A glutamine on a strand near the C terminus marks this site on a DUF4258 domain-containing protein from Pseudonocardiaceae, and several side chains of the starting antibody Fv converged on it. Every structure and binding outcome described here was predicted by computation, and none was measured.

Target: MYSVVTDSEVVSQLKALPADALRSYDDAVLVLELAPWNGRSYNDEKPDCSMRELVFDNGFGTITYLILEDQREVHVLVVQWLG

Starting Fv: VH: QVQLTESGPGLVAPSQSLSITCTVSGFSLTDYIVHWVRQPPGKGLEWLVVINVDGSANYNSALKSRLSISKDNSKSQVFLKMNSLQTDDTAMYYCARWHSMDYWGQGTTLTVSS VL: DIELTQSPATLSVTPGDSVSLSCRASQSLIKLLHWYQQKSHESPRLLIKYASIRESGIPSRFSGSGSGTDFTLSINSVETEDFGMYFCQQSAKNPLTFGGGTKLEIK

Here is the predicted structure of the unmutated complex.
Amino acid sequence: MYSVVTDSEVVSQLKALPADALRSYDDAVLVLELAPWNGRSYNDEKPDCSMRELVFDNGFGTITYLILEDQREVHVLVVQWLG
Amino acid sequence: QVQLTESGPGLVAPSQSLSITCTVSGFSLTDYIVHWVRQPPGKGLEWLVVINVDGSANYNSALKSRLSISKDNSKSQVFLKMNSLQTDDTAMYYCARWHSMDYWGQGTTLTVSS
Amino acid sequence: DIELTQSPATLSVTPGDSVSLSCRASQSLIKLLHWYQQKSHESPRLLIKYASIRESGIPSRFSGSGSGTDFTLSINSVETEDFGMYFCQQSAKNPLTFGGGTKLEIK
């Protein structure tokens, strides 16, 4: 399993989410802990890139994150929610 | 190759309704959200609505009473309807995909004139 | 609604100059600010997402910086193909809003 590290700015973004969106975010964090390479590369031309995106809240939310494989860490960089 | 193409009536009288279509290729509407954005001549951009992959939508609240969005995944088409058109609805209408709006169509011009 | 104020309204420069375009938000966006280029008679083109991440295929002379309320698009050594309009856009709060734009024109 990977450790998920969340920046303090991202914590502020999460506090603004409604409860349903936050629950969906929490479910997406489980995917990051188990299989962070399943996310979409942030650059289509670099499919093996360690910076990736995961969708949550039925498509309205995205998580941009960085995989530090040697440390077994996932760093959440940006959360966006268009709901 | 990702493409979005808008089509519409071009010219419409005030108080009438508009229907414009975004036809997409190179990606599936089951995987990507789609926005509508308009630009009045010589002016800035105004976001109208986004449709989610499941068909739910989030509208610009200033225009919500006049807007309706839907899609047909099998035809790769997104539809925008706007009621009660006025002359200040004259603009270029664009569709764009994804949260970051990474691809845009070429736009279709709507002129609302009596 | 979140207002985005772009300045200056117009930049007149010679190719080879380096420029900075400003976008200021009426409330904090954290990093949810994006930059687009729009040339005459064309649709907008995404340049920079999330304040500082360059979109695939965008030349390295474009870079973005800032967070919170103050954001900058920098173009190092402007080329003739860079002249046109530049818009910032926020995705922090509905409705999504765009700045009024900065026109980059040849001196």

Numbering is sequential along each chain. HC and LC mark the binder's heavy and light chains. At the start, target Q80 formed hydrogen bonds with LC Y50 and S91 and lay against LC L32. CDR-H2 met the target's N58–F60 loop, while CDR-H3 reached target R40, E53 and T62.

HC N52G+V53L rendered the binder more potent in prediction. In CDR-H2, N52 had hydrogen-bonded to the backbone of target N58 and rested on G59 and F60, whereas glycine only grazed the loop. L53 packed against target N58 and G59 and made a backbone-to-backbone hydrogen bond with N58, which valine had hardly reached. HC I33 and V50 also gained packing on this loop, although HC W98 lost contacts. Removing one side chain and lengthening its neighbour may have let the loops fit more closely, but neither replacement was tested alone. Both were carried forward.

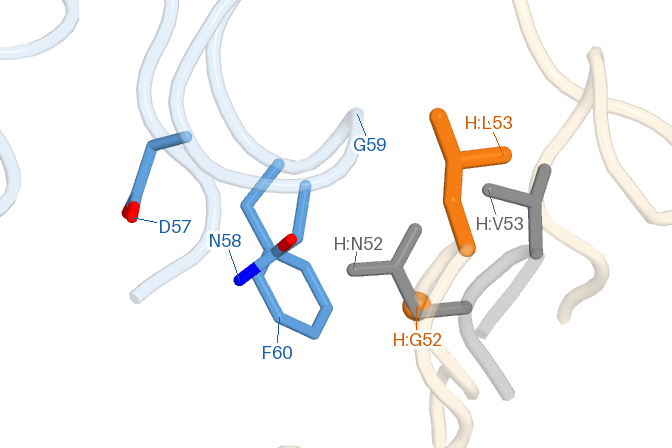
HC N52G+V53L beside target N58, G59 and F60, with old side chains gray, new ones orange and target residues blue. These views use one predicted model apiece and draw its polar contacts as dashes; the discussion ignores those that don't recur across predictions.

After LC S56N, the binder was predicted to hold the target about as tightly as the best design so far. This CDR-L2 serine had hydrogen-bonded to target N43 and E45. Asparagine kept the bond to E45 and leaned against both, apparently an even trade. Serine stayed.

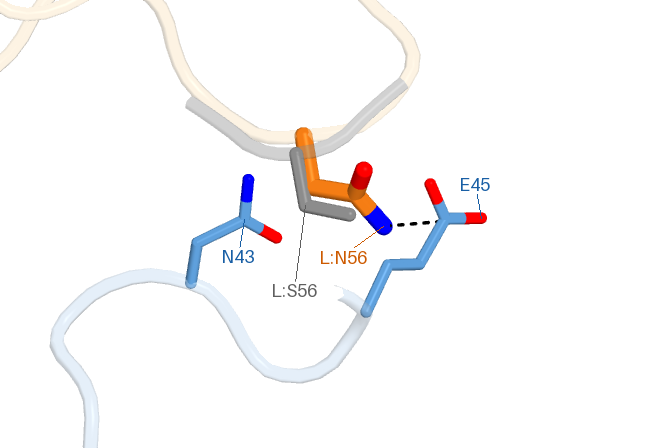
LC S56N with target N43 and E45.

LC N94L increased the computed affinity. Asparagine in CDR-L3 had scarcely touched target L82 and G83, and leucine packed against both, while LC L96 gave up its packing on L82. A nonpolar side chain probably covered the target's leucine better than an amide could. This variant became the best design so far.

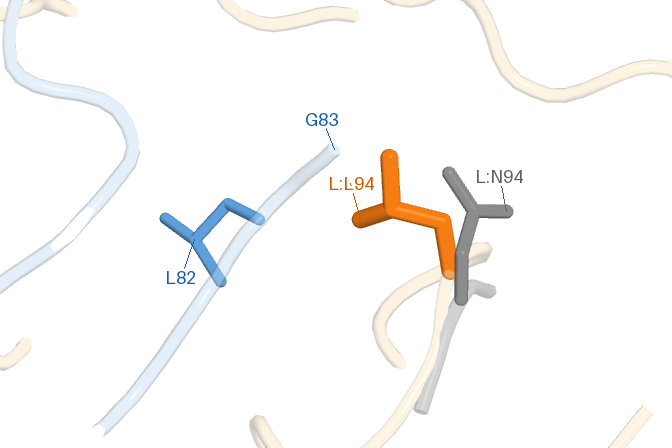
LC N94L with target L82 and G83.

With HC H35T+S56R, predicted affinity was level with the best design so far. Threonine in CDR-H1 lost the histidine's faint contact with target L82, and arginine in CDR-H2 only brushed target N58 and F60, much as serine had brushed F60. Backbone hydrogen bonds appeared elsewhere without evident benefit, and the pair was not kept.

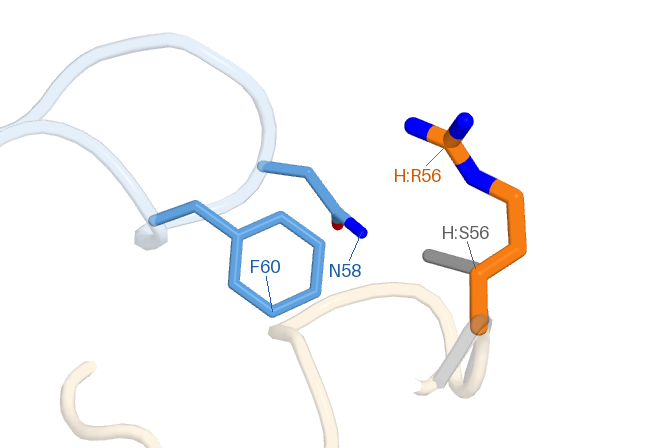
HC S56R near target N58 and F60.

HC V50Y+LC L32I seemed to hurt modelled binding badly. V50 in CDR-H2 had packed on target F60, and L32 in CDR-L1 on target Q80. The variant gave no reliable bound structure, so there were no new contacts to explain the loss. It was discarded.

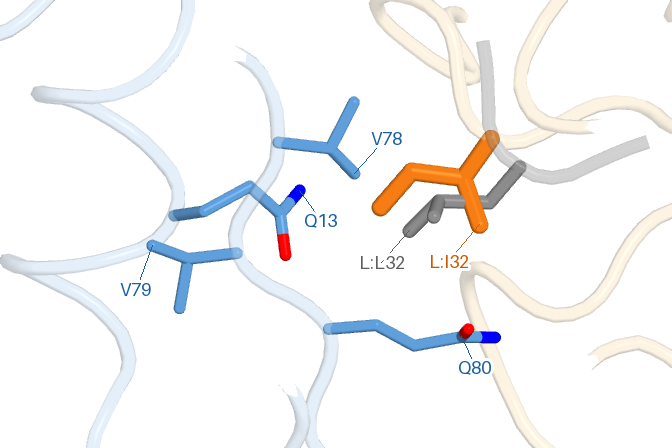
LC L32I with target Q13, V78, V79 and Q80.

HC V50Y alone made the binder far less potent in prediction. Tyrosine still packed on target F60 and added a hydrogen bond to the backbone of L82. However, HC L53 lost its backbone bond to target N58, and HC N58 lost its bond to target L82. The larger ring probably disturbed the seating of CDR-H2. This replacement could account for the preceding loss by itself, leaving the effect of LC L32I unknown. Valine stayed.

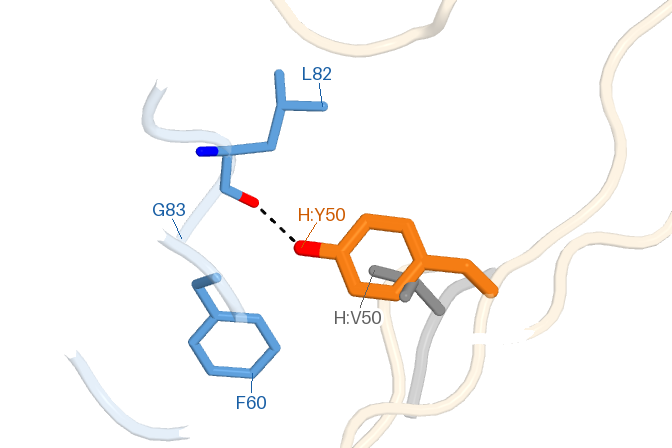
HC V50Y with target F60, L82 and G83.

After LC L94F, the modelled hold on the target was much looser than in the best design so far. Phenylalanine packed on target L82 and G83 just as leucine had, so the contacts did not explain the drop. A rigid ring may have fitted poorly where a smaller aliphatic side chain fitted well. Leucine was retained.

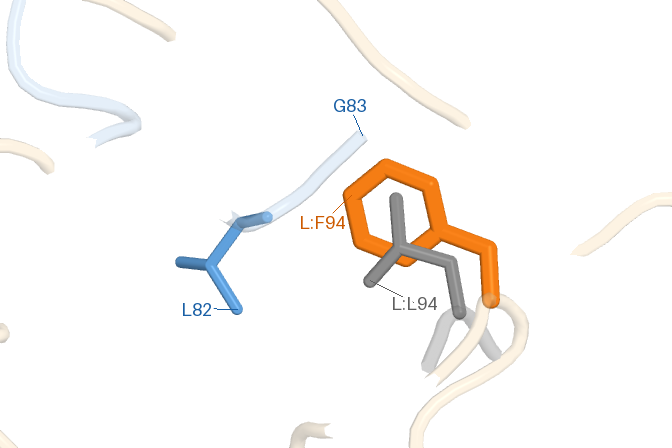
LC L94F with target L82 and G83.

LC S91N left the computed affinity essentially unaltered. Like serine, asparagine in CDR-L3 hydrogen-bonded to target Q80 and packed against it, and it also reached L82. Either small polar residue seemed able to partner the glutamine, and serine remained.

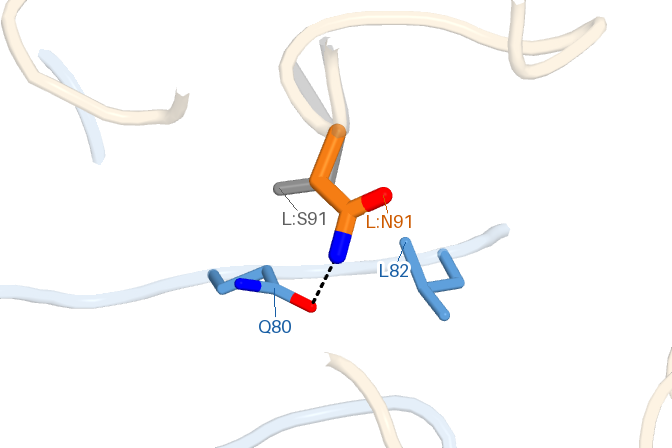
LC S91N with target Q80 and L82.

HC H99N brought a predicted gain in affinity over the best design so far. In that design, the CDR-H3 histidine made only glancing contact with target Q80. Asparagine hydrogen-bonded to target T62 and the backbone of G59, and made a backbone hydrogen bond with Q80. Elsewhere, LC H34 gained a bond to target Q80 and HC D102 a salt bridge with target R40. A compact amide, able both to donate and to accept hydrogen bonds, probably suited these polar groups better than the ring. The replacement was carried forward.

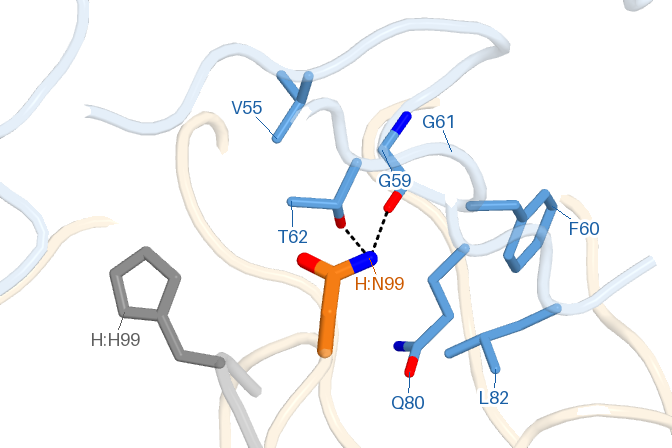
HC H99N among target V55, G59, F60, G61, T62, Q80 and L82.

HC G52N+LC L32Q appeared very harmful to predicted binding. G52 had sat lightly against target N58 and F60, and L32 had packed on target Q80. No dependable complex emerged to show what changed. The restored asparagine may have crowded CDR-H2, or glutamine may have covered Q80 poorly, but the two could not be separated. Neither was kept.

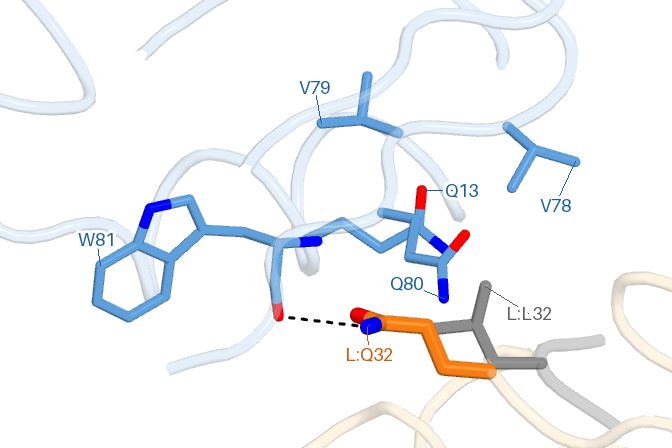
LC L32Q with target Q13, V78, V79, Q80 and W81.

LC I30K rendered the binder neither more nor less potent in prediction. Isoleucine in CDR-L1 had rested on E9 and Q13 of a target helix. Lysine packed only on E9 and formed no salt bridge with it, despite their opposite charges. Isoleucine stayed.

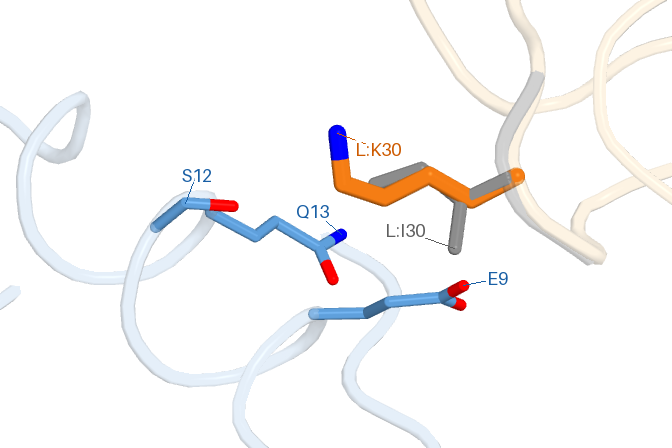
LC I30K beside target E9, S12 and Q13.

After LC I30L, the expected hold on the target was about as tight as in the best design so far. Leucine reproduced the packing on target E9 and Q13. Together with the lysine result, this suggested a tolerant position, and the replacement was not adopted.

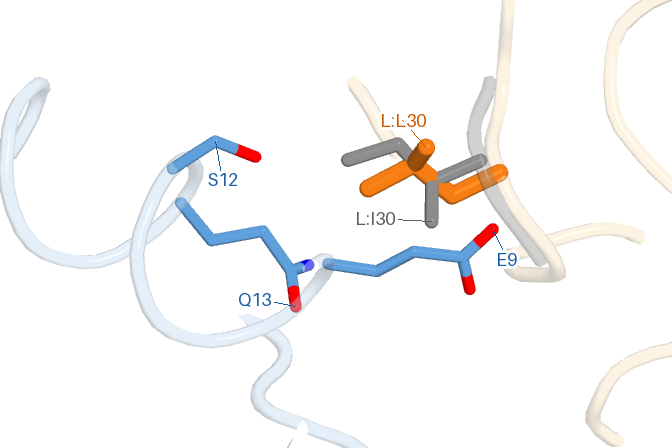
LC I30L beside target E9, S12 and Q13.

LC S91E+L96Q sharply decreased the computed affinity. Glutamate still hydrogen-bonded to target Q80, but glutamine barely reached target L82, on which L96 had been packing again. HC N99 lost its bond to target G59, and HC W98 its bond to target E53. Burying a charge and weakening a nonpolar contact were both plausible costs. The pair was dropped.

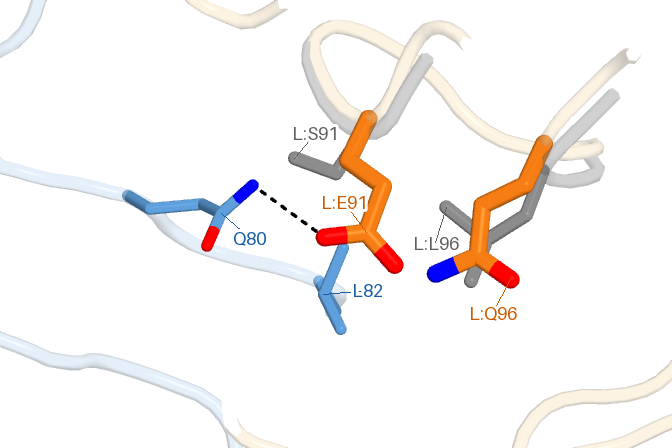
LC S91E+L96Q with target Q80 and L82.

LC H34V+L96E showed a predicted loss in affinity relative to the best design so far. Valine in CDR-L1 could not replace the histidine's hydrogen bond to target Q80. Glutamate still packed on target L82 but put a charge against a hydrophobic side chain, and HC W98 lost contact with target R40 and E53. Either replacement could have been responsible, and both were discarded.

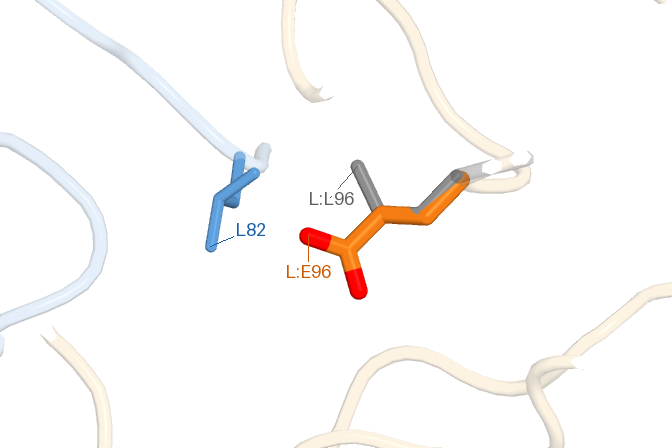
LC L96E with target L82.

HC S56T+LC S91F seemed to hurt modelled binding severely. Threonine gained a hydrogen bond to target N58, which serine had only skimmed. Phenylalanine packed on target Q80 but could not hydrogen-bond to it as serine had. LC H34 also lost its bond to Q80, and HC N99 exchanged its backbone-mediated bonds with target G59 and Q80 for a side-chain bond to Q80. Disruption by the ring was a plausible cause, though it was not isolated. The pair was not kept.

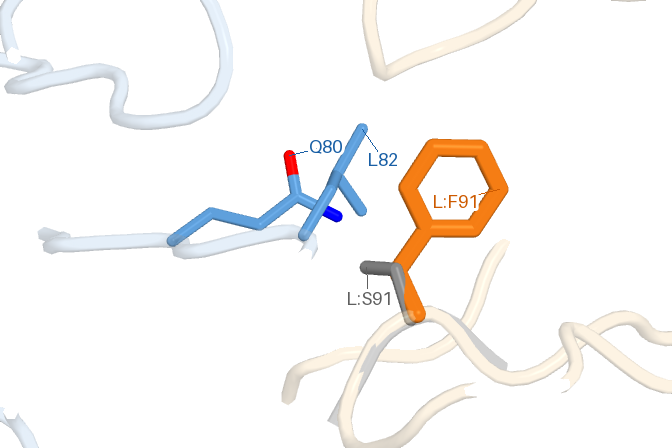
LC S91F with target Q80 and L82.

The best design overall carried HC N52G+V53L+H99N and LC N94L. It was predicted to bind far better than the starting Fv, with a confidently modelled interface.

Final Fv: VH: QVQLTESGPGLVAPSQSLSITCTVSGFSLTDYIVHWVRQPPGKGLEWLVVIGLDGSANYNSALKSRLSISKDNSKSQVFLKMNSLQTDDTAMYYCARWNSMDYWGQGTTLTVSS VL: DIELTQSPATLSVTPGDSVSLSCRASQSLIKLLHWYQQKSHESPRLLIKYASIRESGIPSRFSGSGSGTDFTLSINSVETEDFGMYFCQQSAKLPLTFGGGTKLEIK

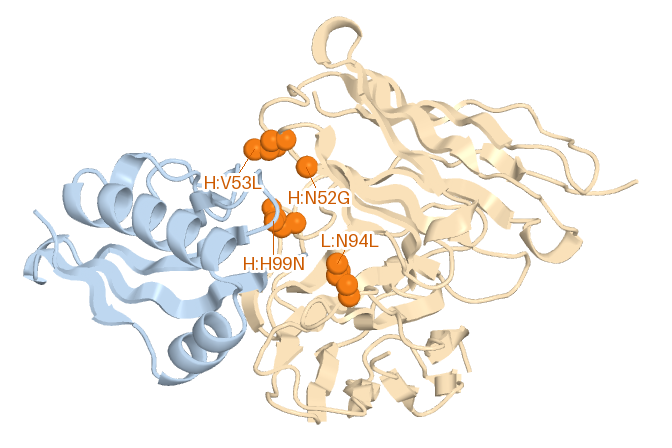
The final complex, with the target pale blue, the binder pale orange and side chains that differ from the start shown as orange spheres.

For this target, the predictions favored compact polar partners around Q80: serine or asparagine at LC 91, histidine at LC 34, and asparagine at HC 99, which also bridged to target G59 and T62. LC L32 and Y50 supplied packing against that glutamine. Target L82 was best served by leucines at LC 94 and 96, and the target's N58–F60 loop by HC G52 and L53 together, with valine at HC 50. HC W98 and D102 engaged target R40, while LC 30 and LC 56 tolerated the replacements tried without benefit. The predictions argued against aromatic rings at HC 50 and LC 94. Less firmly, because these came in pairs, they disfavored bulk or charge at LC 91 and polar or charged side chains at LC 96.